# Fitting a minibinder to a cupin surface

The binder covers a patch of strands and neighboring loops on a quercetin dioxygenase-like cupin family protein from Novispirillum itersonii. This surface mixes aromatic rings and prolines with acidic and basic side chains.

Target sequence: MAINLISLAHTLPKEWQGHRAGSLEGTALKLFRMEGTALPEECHPDYTEIFIVLEGEMHLVVNGETETLRAGDMRHIPPSTPHSVLAGSRGVLMILDNEPA

Starting binder, a helical design of 92 residues: SRRERAVREFVEWARRVLREFRDGVPHALYNVVRDLLYIVERDGSASDREVQYMLSRIRAIAEVFRGDPEAQELARRYYAQIEEFRRRLRAD

Binder helix 2 runs from target K30 and F32 to the target loop spanning E42 to Y47. Helix 3 lies along target L39 to C43 and reaches target W16, while the binder loop ahead of helix 2 meets target Q17 to H19.

All structures here are computed, and every verdict on binding is a prediction drawn from a modeled interface, with nothing measured. Each mutant carries one or more swaps and is compared with the current lead, the best design up to that point. Target residues are always marked as such; all others belong to the binder.

## Helix 2 and the loop leading into it

What happens when Y30V, D35L and I39F enter the starting design together?

Prediction: The mutant ranks lower, so the starting design remains the current lead. L35 still rests on target P45 but lacks the aspartate's hydrogen bond to target H44. V30 loses the tyrosine's faint contact with target K30 and P100, and F39 leaves target P45. Any of these losses could contribute.

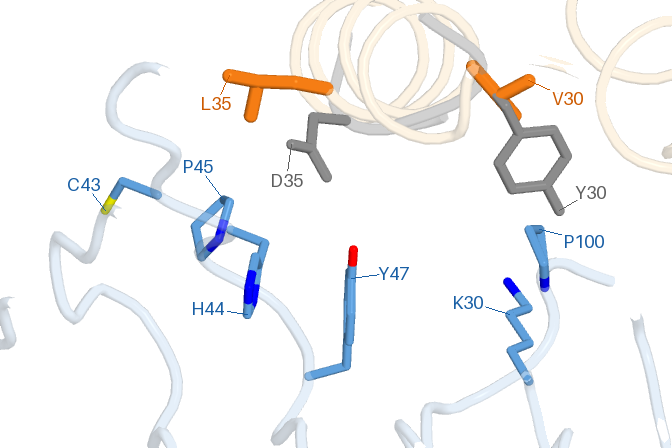
D35L and Y30V near target K30, H44, P45 and P100, with old side chains in gray, new ones in orange and target residues in blue. The close-ups each come from a single predicted structure, whose polar contacts are dashed; the description keeps to bonds found in a majority of the models.

How does A28F fare?

Prediction: Predicted binding is improved, and this mutant becomes the current lead. The alanine in helix 2 only grazes target E42, whereas phenylalanine reaches target W16, F32 and L39. The ring probably fills a hydrophobic space that a methyl group leaves open. The gain comes despite a lost salt bridge between E70 and target K14.

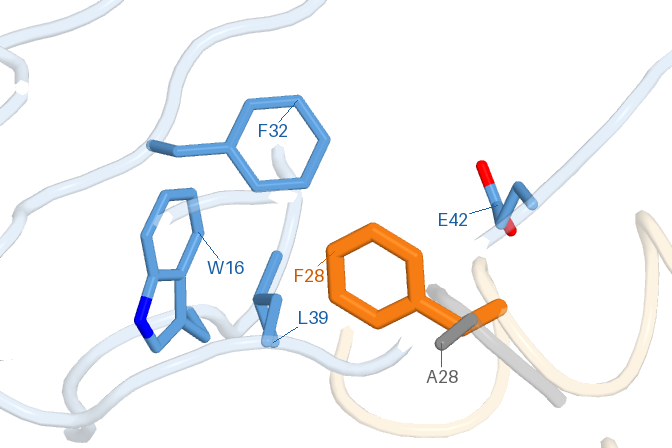
A28F with target W16, F32, L39 and E42.

What do D23G, R57P and F65L do in combination?

Prediction: This design ranks far lower. In the loop, glycine gives up the hydrogen bonds from D23 to target H19 and the backbone of target R20. In helix 3, P57 touches target P40 but loses the salt bridge to target E42, and L65 no longer reaches target W16. Proline may also strain the helix, though the effects cannot be separated.

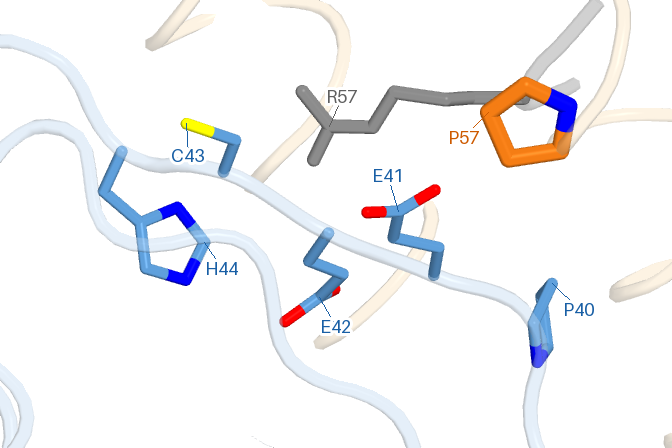
R57P beside the target stretch from P40 to H44.

What is the effect of D23H alone?

Prediction: Modeled binding is reduced. Histidine leans on target R20 but reproduces none of the aspartate's hydrogen bonds to target H19 and R20. In this lead, a short hydrogen-bond acceptor seems better matched to that strand, and its negative charge may suit the nearby target arginine.

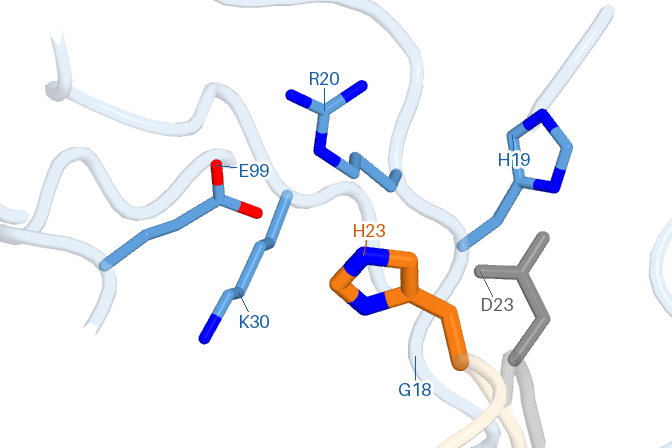
D23H near target H19, R20 and K30.

Where does a mutant with V25K, H27F and A91E rank?

Prediction: It ranks higher, and all three swaps pass into the current lead. F27 keeps the histidine's contact with target K30 and F32 and extends across target G18, H19 and R20. K25 touches target Q17 more lightly than valine does, and position 91 in helix 4 has no lasting target contact either way. The broader reach of F27 is a possible cause, but this mutant does not isolate it.

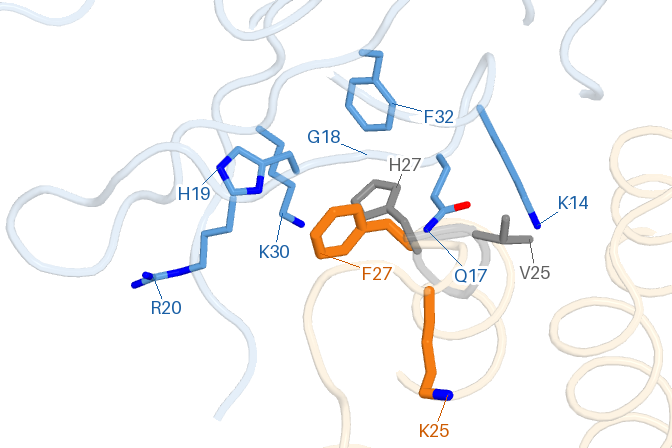
H27F and V25K with target Q17 to R20, K30 and F32.

## Along the target's proline-containing loop

Does I39V make a difference?

Prediction: Predicted binding is essentially unchanged, and the current lead keeps I39. Isoleucine in helix 2 sits against target P45, which the shorter valine only brushes. That contact appears to contribute little.

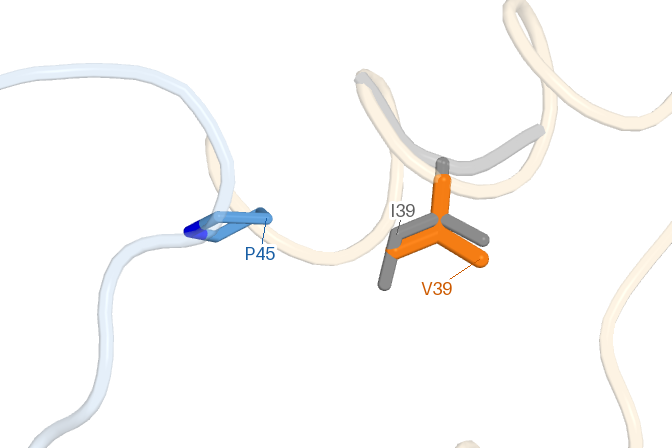
I39V next to target P45.

How does the design respond to R57Y?

Prediction: It ranks lower. Tyrosine lies along target P40, E41 and E42 and hydrogen-bonds to the last of these, but the arginine's salt bridge is gone. N31 also loses its hydrogen bond to target E42. Wider contact apparently does not make up for a positive charge beside this acidic stretch.

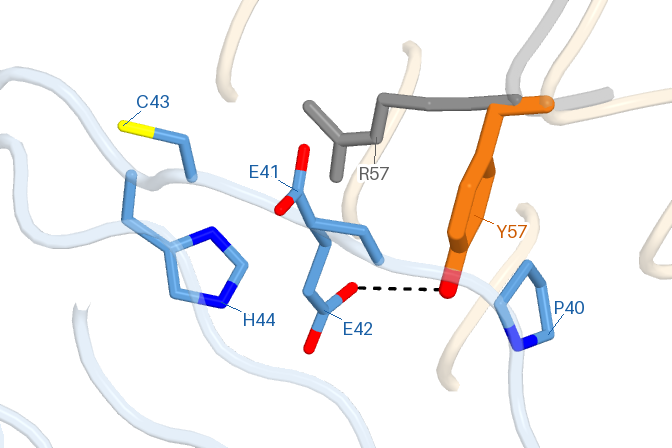
R57Y with target P40, E41, E42 and C43.

What follows from combining D23W, N31K and Y38W?

Prediction: Expected binding is greatly reduced. W23 spreads over target G18 to R20 and K30 without the aspartate's hydrogen bonds. K31 trades a hydrogen bond to target E42 for salt bridges with target E49 and D97. W38 stays on target P45 and D46, adding a hydrogen bond to the latter. With so much gained as well as lost, the contacts do not readily explain the size of the drop.

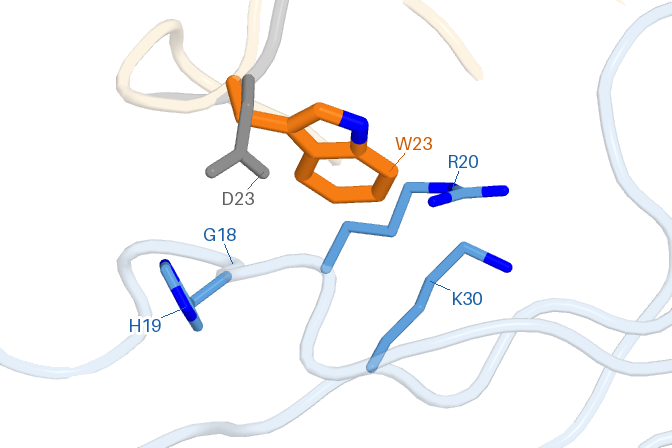
D23W with target G18, H19, R20 and K30.

What does V64I change?

Prediction: The mutant ranks below the current lead. Valine in helix 3 touches target W16 and P40, while isoleucine touches target L39 and P40. Elsewhere, D23 stops resting against target H19. Losing the tryptophan contact may be the cost, which would make shape important even between similar hydrophobic residues.

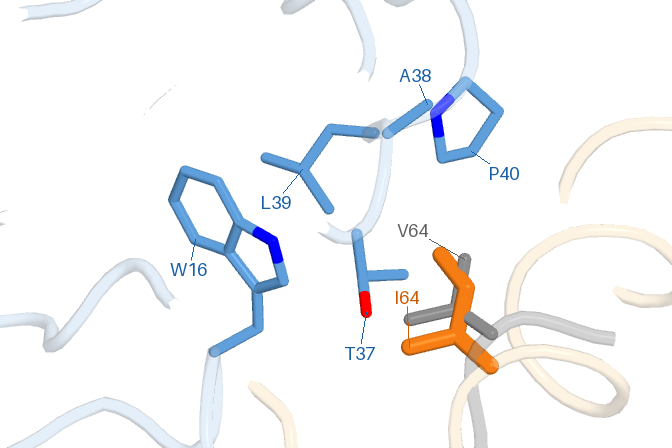
V64I near target W16, L39 and P40.

How does Y38L compare with the current lead?

Prediction: Predicted binding is reduced. The tyrosine in helix 2 covers target P45 and D46, whereas leucine shifts to target P45 and Y47. A flat ring plausibly fits the proline and its neighbor better than a branched side chain does.

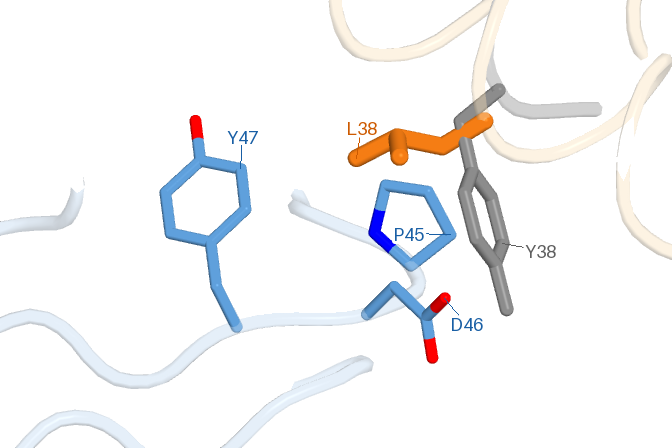
Y38L beside target P45, D46 and Y47.

What about D23E paired with Y38K?

Prediction: The pair ranks far lower. E23 retains the negative charge yet holds no stable contact with target H19 or R20, suggesting that length matters there. K38 leaves target P45, lying along target D46 and Y47 and hydrogen-bonding to target N98. Either swap, or both, could be responsible.

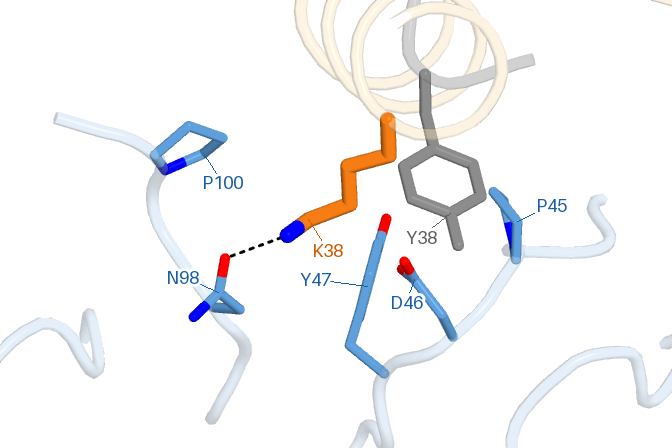
Y38K with target P45, D46, Y47 and N98.

## Helix contacts with the target's strands and loops

What happens with F27V?

Prediction: The ranking is about level, and F27 stays in the current lead. Valine keeps contact with target F32 but gives up target G18 to R20 and K30. The ring's broad reach therefore seems dispensable, a reason not to credit it for the earlier gain from V25K, H27F and A91E.

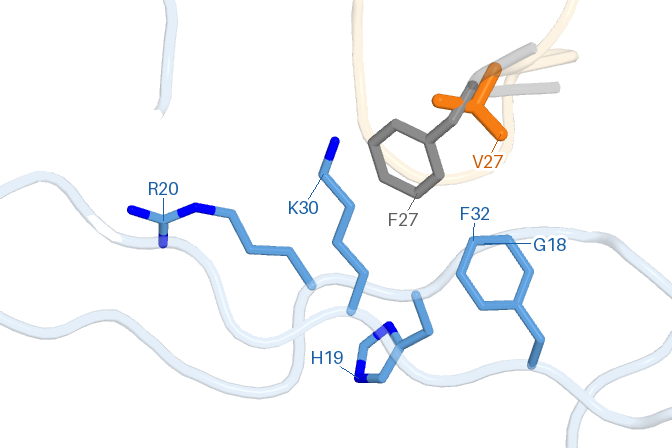
F27V with target G18 to R20, K30 and F32.

Where does A60Y place the design?

Prediction: It ranks lower. Alanine and tyrosine at this helix 3 position both touch target P40, so the added bulk finds no new partner. The contacts give no clear reason for the decline.

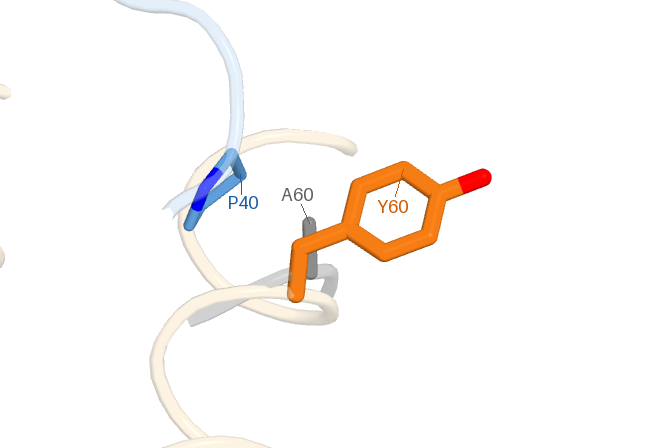
A60Y next to target P40.

What does Y38N do?

Prediction: Computed binding is sharply reduced. Asparagine hydrogen-bonds to target D46 but loses target P45. Since this swap comes alone, it suggests that a small polar group is a poor substitute for a ring against the proline. Leucine, which keeps some nonpolar contact there, costs less.

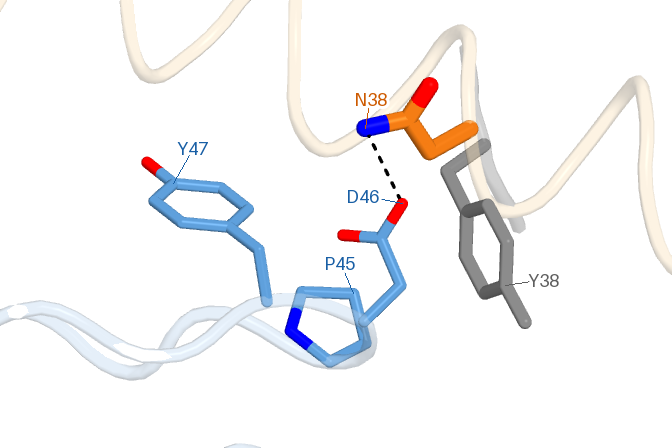
Y38N near target P45, D46 and Y47.

How do F27H, Y38R and Y53N fare together?

Prediction: The combination ranks lower. H27 hydrogen-bonds to target K30 but withdraws from target G18 to R20. R38 forms a salt bridge with target D46 and leaves target P45. In helix 3, N53 loses the tyrosine's hydrogen bond to target E41 and its contact with target C43. The drop is smaller than for Y38N alone, so leaving the proline does not seem to carry a fixed cost; the new polar contacts may partly compensate.

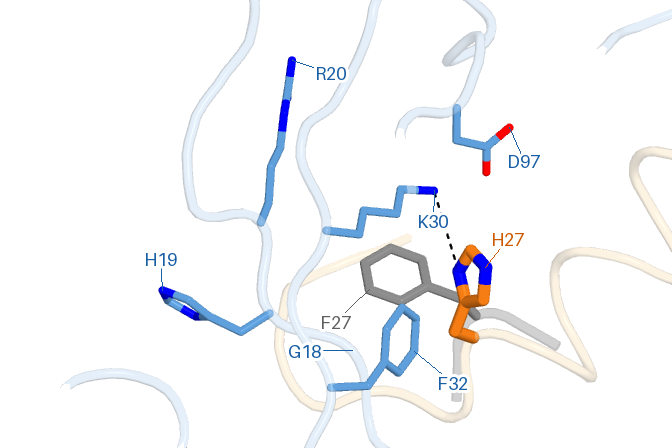
F27H with target H19, R20, K30 and F32.

What is the result of F28I with R34W?

Prediction: Predicted binding is greatly reduced. I28 merely skims target E42 and loses target W16, F32 and L39. W34 keeps the arginine's contact with target Y47 and P100 but lacks its hydrogen bond to the backbone of target N98. Given the A28F result, vacating the hydrophobic patch is a likely contributor, while the share due to R34W is unknown.

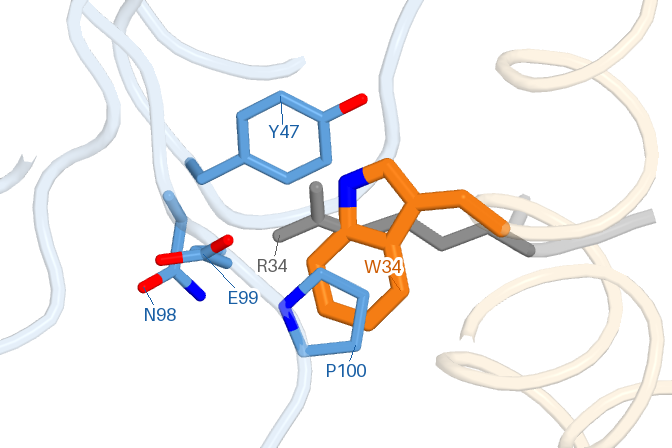
R34W beside target Y47, N98 and P100.

## Around target P40 to P45

What comes of P26Y and I61L?

Prediction: The mutant ranks higher and takes over as the current lead with both swaps. L61 in helix 3 settles against target P40, which isoleucine only grazes, and Y26 in the loop lightly touches target Q17, where proline has no lasting contact. K25 gains a backbone-to-backbone hydrogen bond with target G18, and F28 reaches target I95, while D23 loses its hydrogen bonds to target H19 and R20. The benefit may come from a small overall shift in fit, and neither swap can claim it alone.

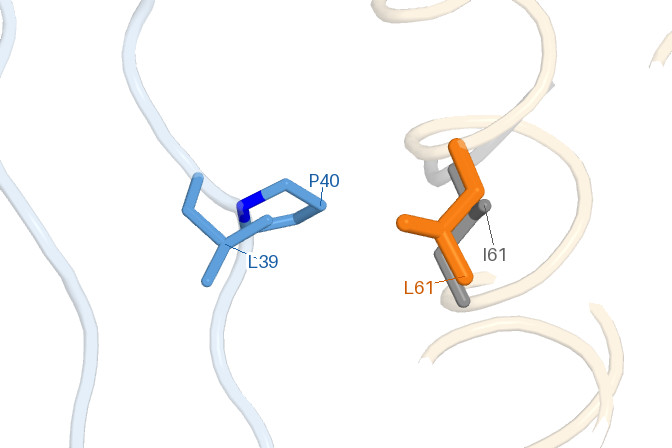
I61L with target L39 and P40.

How does D35Y affect the design?

Prediction: Modeled binding is reduced. Tyrosine touches target C43 and P45 but drops the hydrogen bond to target H44. Removing a negative charge near target D46 might seem helpful, yet the bond to the histidine appears to be worth more.

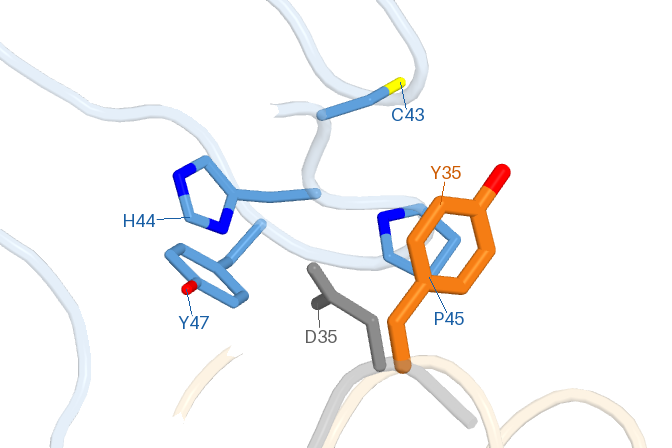
D35Y near target C43, H44 and P45.

What happens when D35Q accompanies R57N?

Prediction: This mutant ranks far lower. Q35 still touches target H44 but hydrogen-bonds to the backbone of target C43 instead. N57 exchanges the salt bridge with target E42 for a hydrogen bond to the backbone of target E41. Both losses echo the single swaps at these positions, so both may contribute.

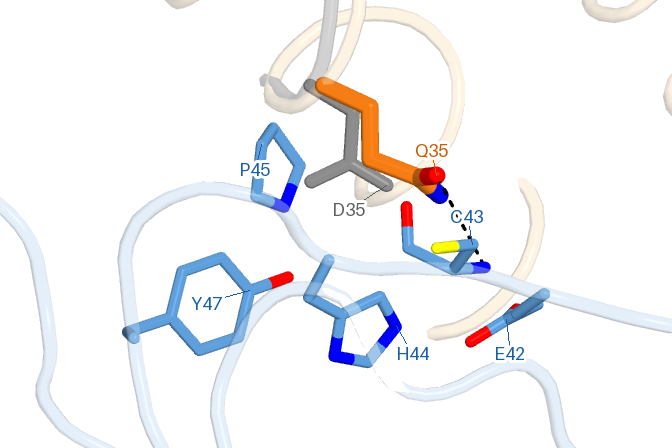
D35Q with target E42, C43, H44 and P45.

## The whole interface

The best design overall carries V25K, P26Y, H27F, A28F, I61L and A91E. It ranks far higher than the starting design, and its interface is predicted with confidence.

Final binder sequence: SRRERAVREFVEWARRVLREFRDGKYFFLYNVVRDLLYIVERDGSASDREVQYMLSRIRALAEVFRGDPEAQELARRYYAQIEEFRRRLRED

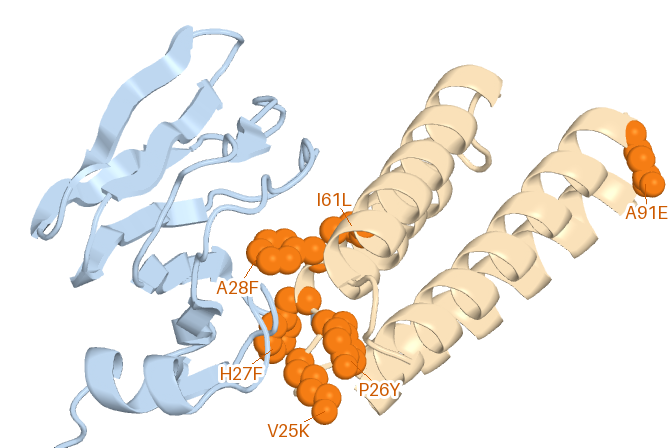
The final complex, with the target in pale blue, the binder in pale orange and side chains that differ from the start as orange spheres.

For this target, the predictions favor a large hydrophobic ring at binder position 28, where phenylalanine reaches target W16, F32, L39 and I95. This is the only gain traced to a single swap. They also favor tyrosine at 38, lying across target P45 and D46; leucine ranks lower there and asparagine much lower.

The preferred polar contacts are specific: aspartate at 35 hydrogen-bonding to target H44, and arginine at 57 pairing with target E42. N31, R34 and Y53 add hydrogen bonds to target E42, N98 and E41 respectively, although their individual worth is not isolated. Aspartate outranks histidine at 23, but its contacts do not persist in the best design.

Around target P40, the predictions favor modest nonpolar side chains: alanine at 60, valine at 64 and, in company with Y26, leucine at 61. Positions 27 and 39 are more forgiving, each accepting valine with little predicted change.

The modeled results argue against adding bulk at 60 or 64, removing the rings at 28 or 38, and replacing the charged residues at 35 or 57 with neutral ones, even when the replacement offers new contacts.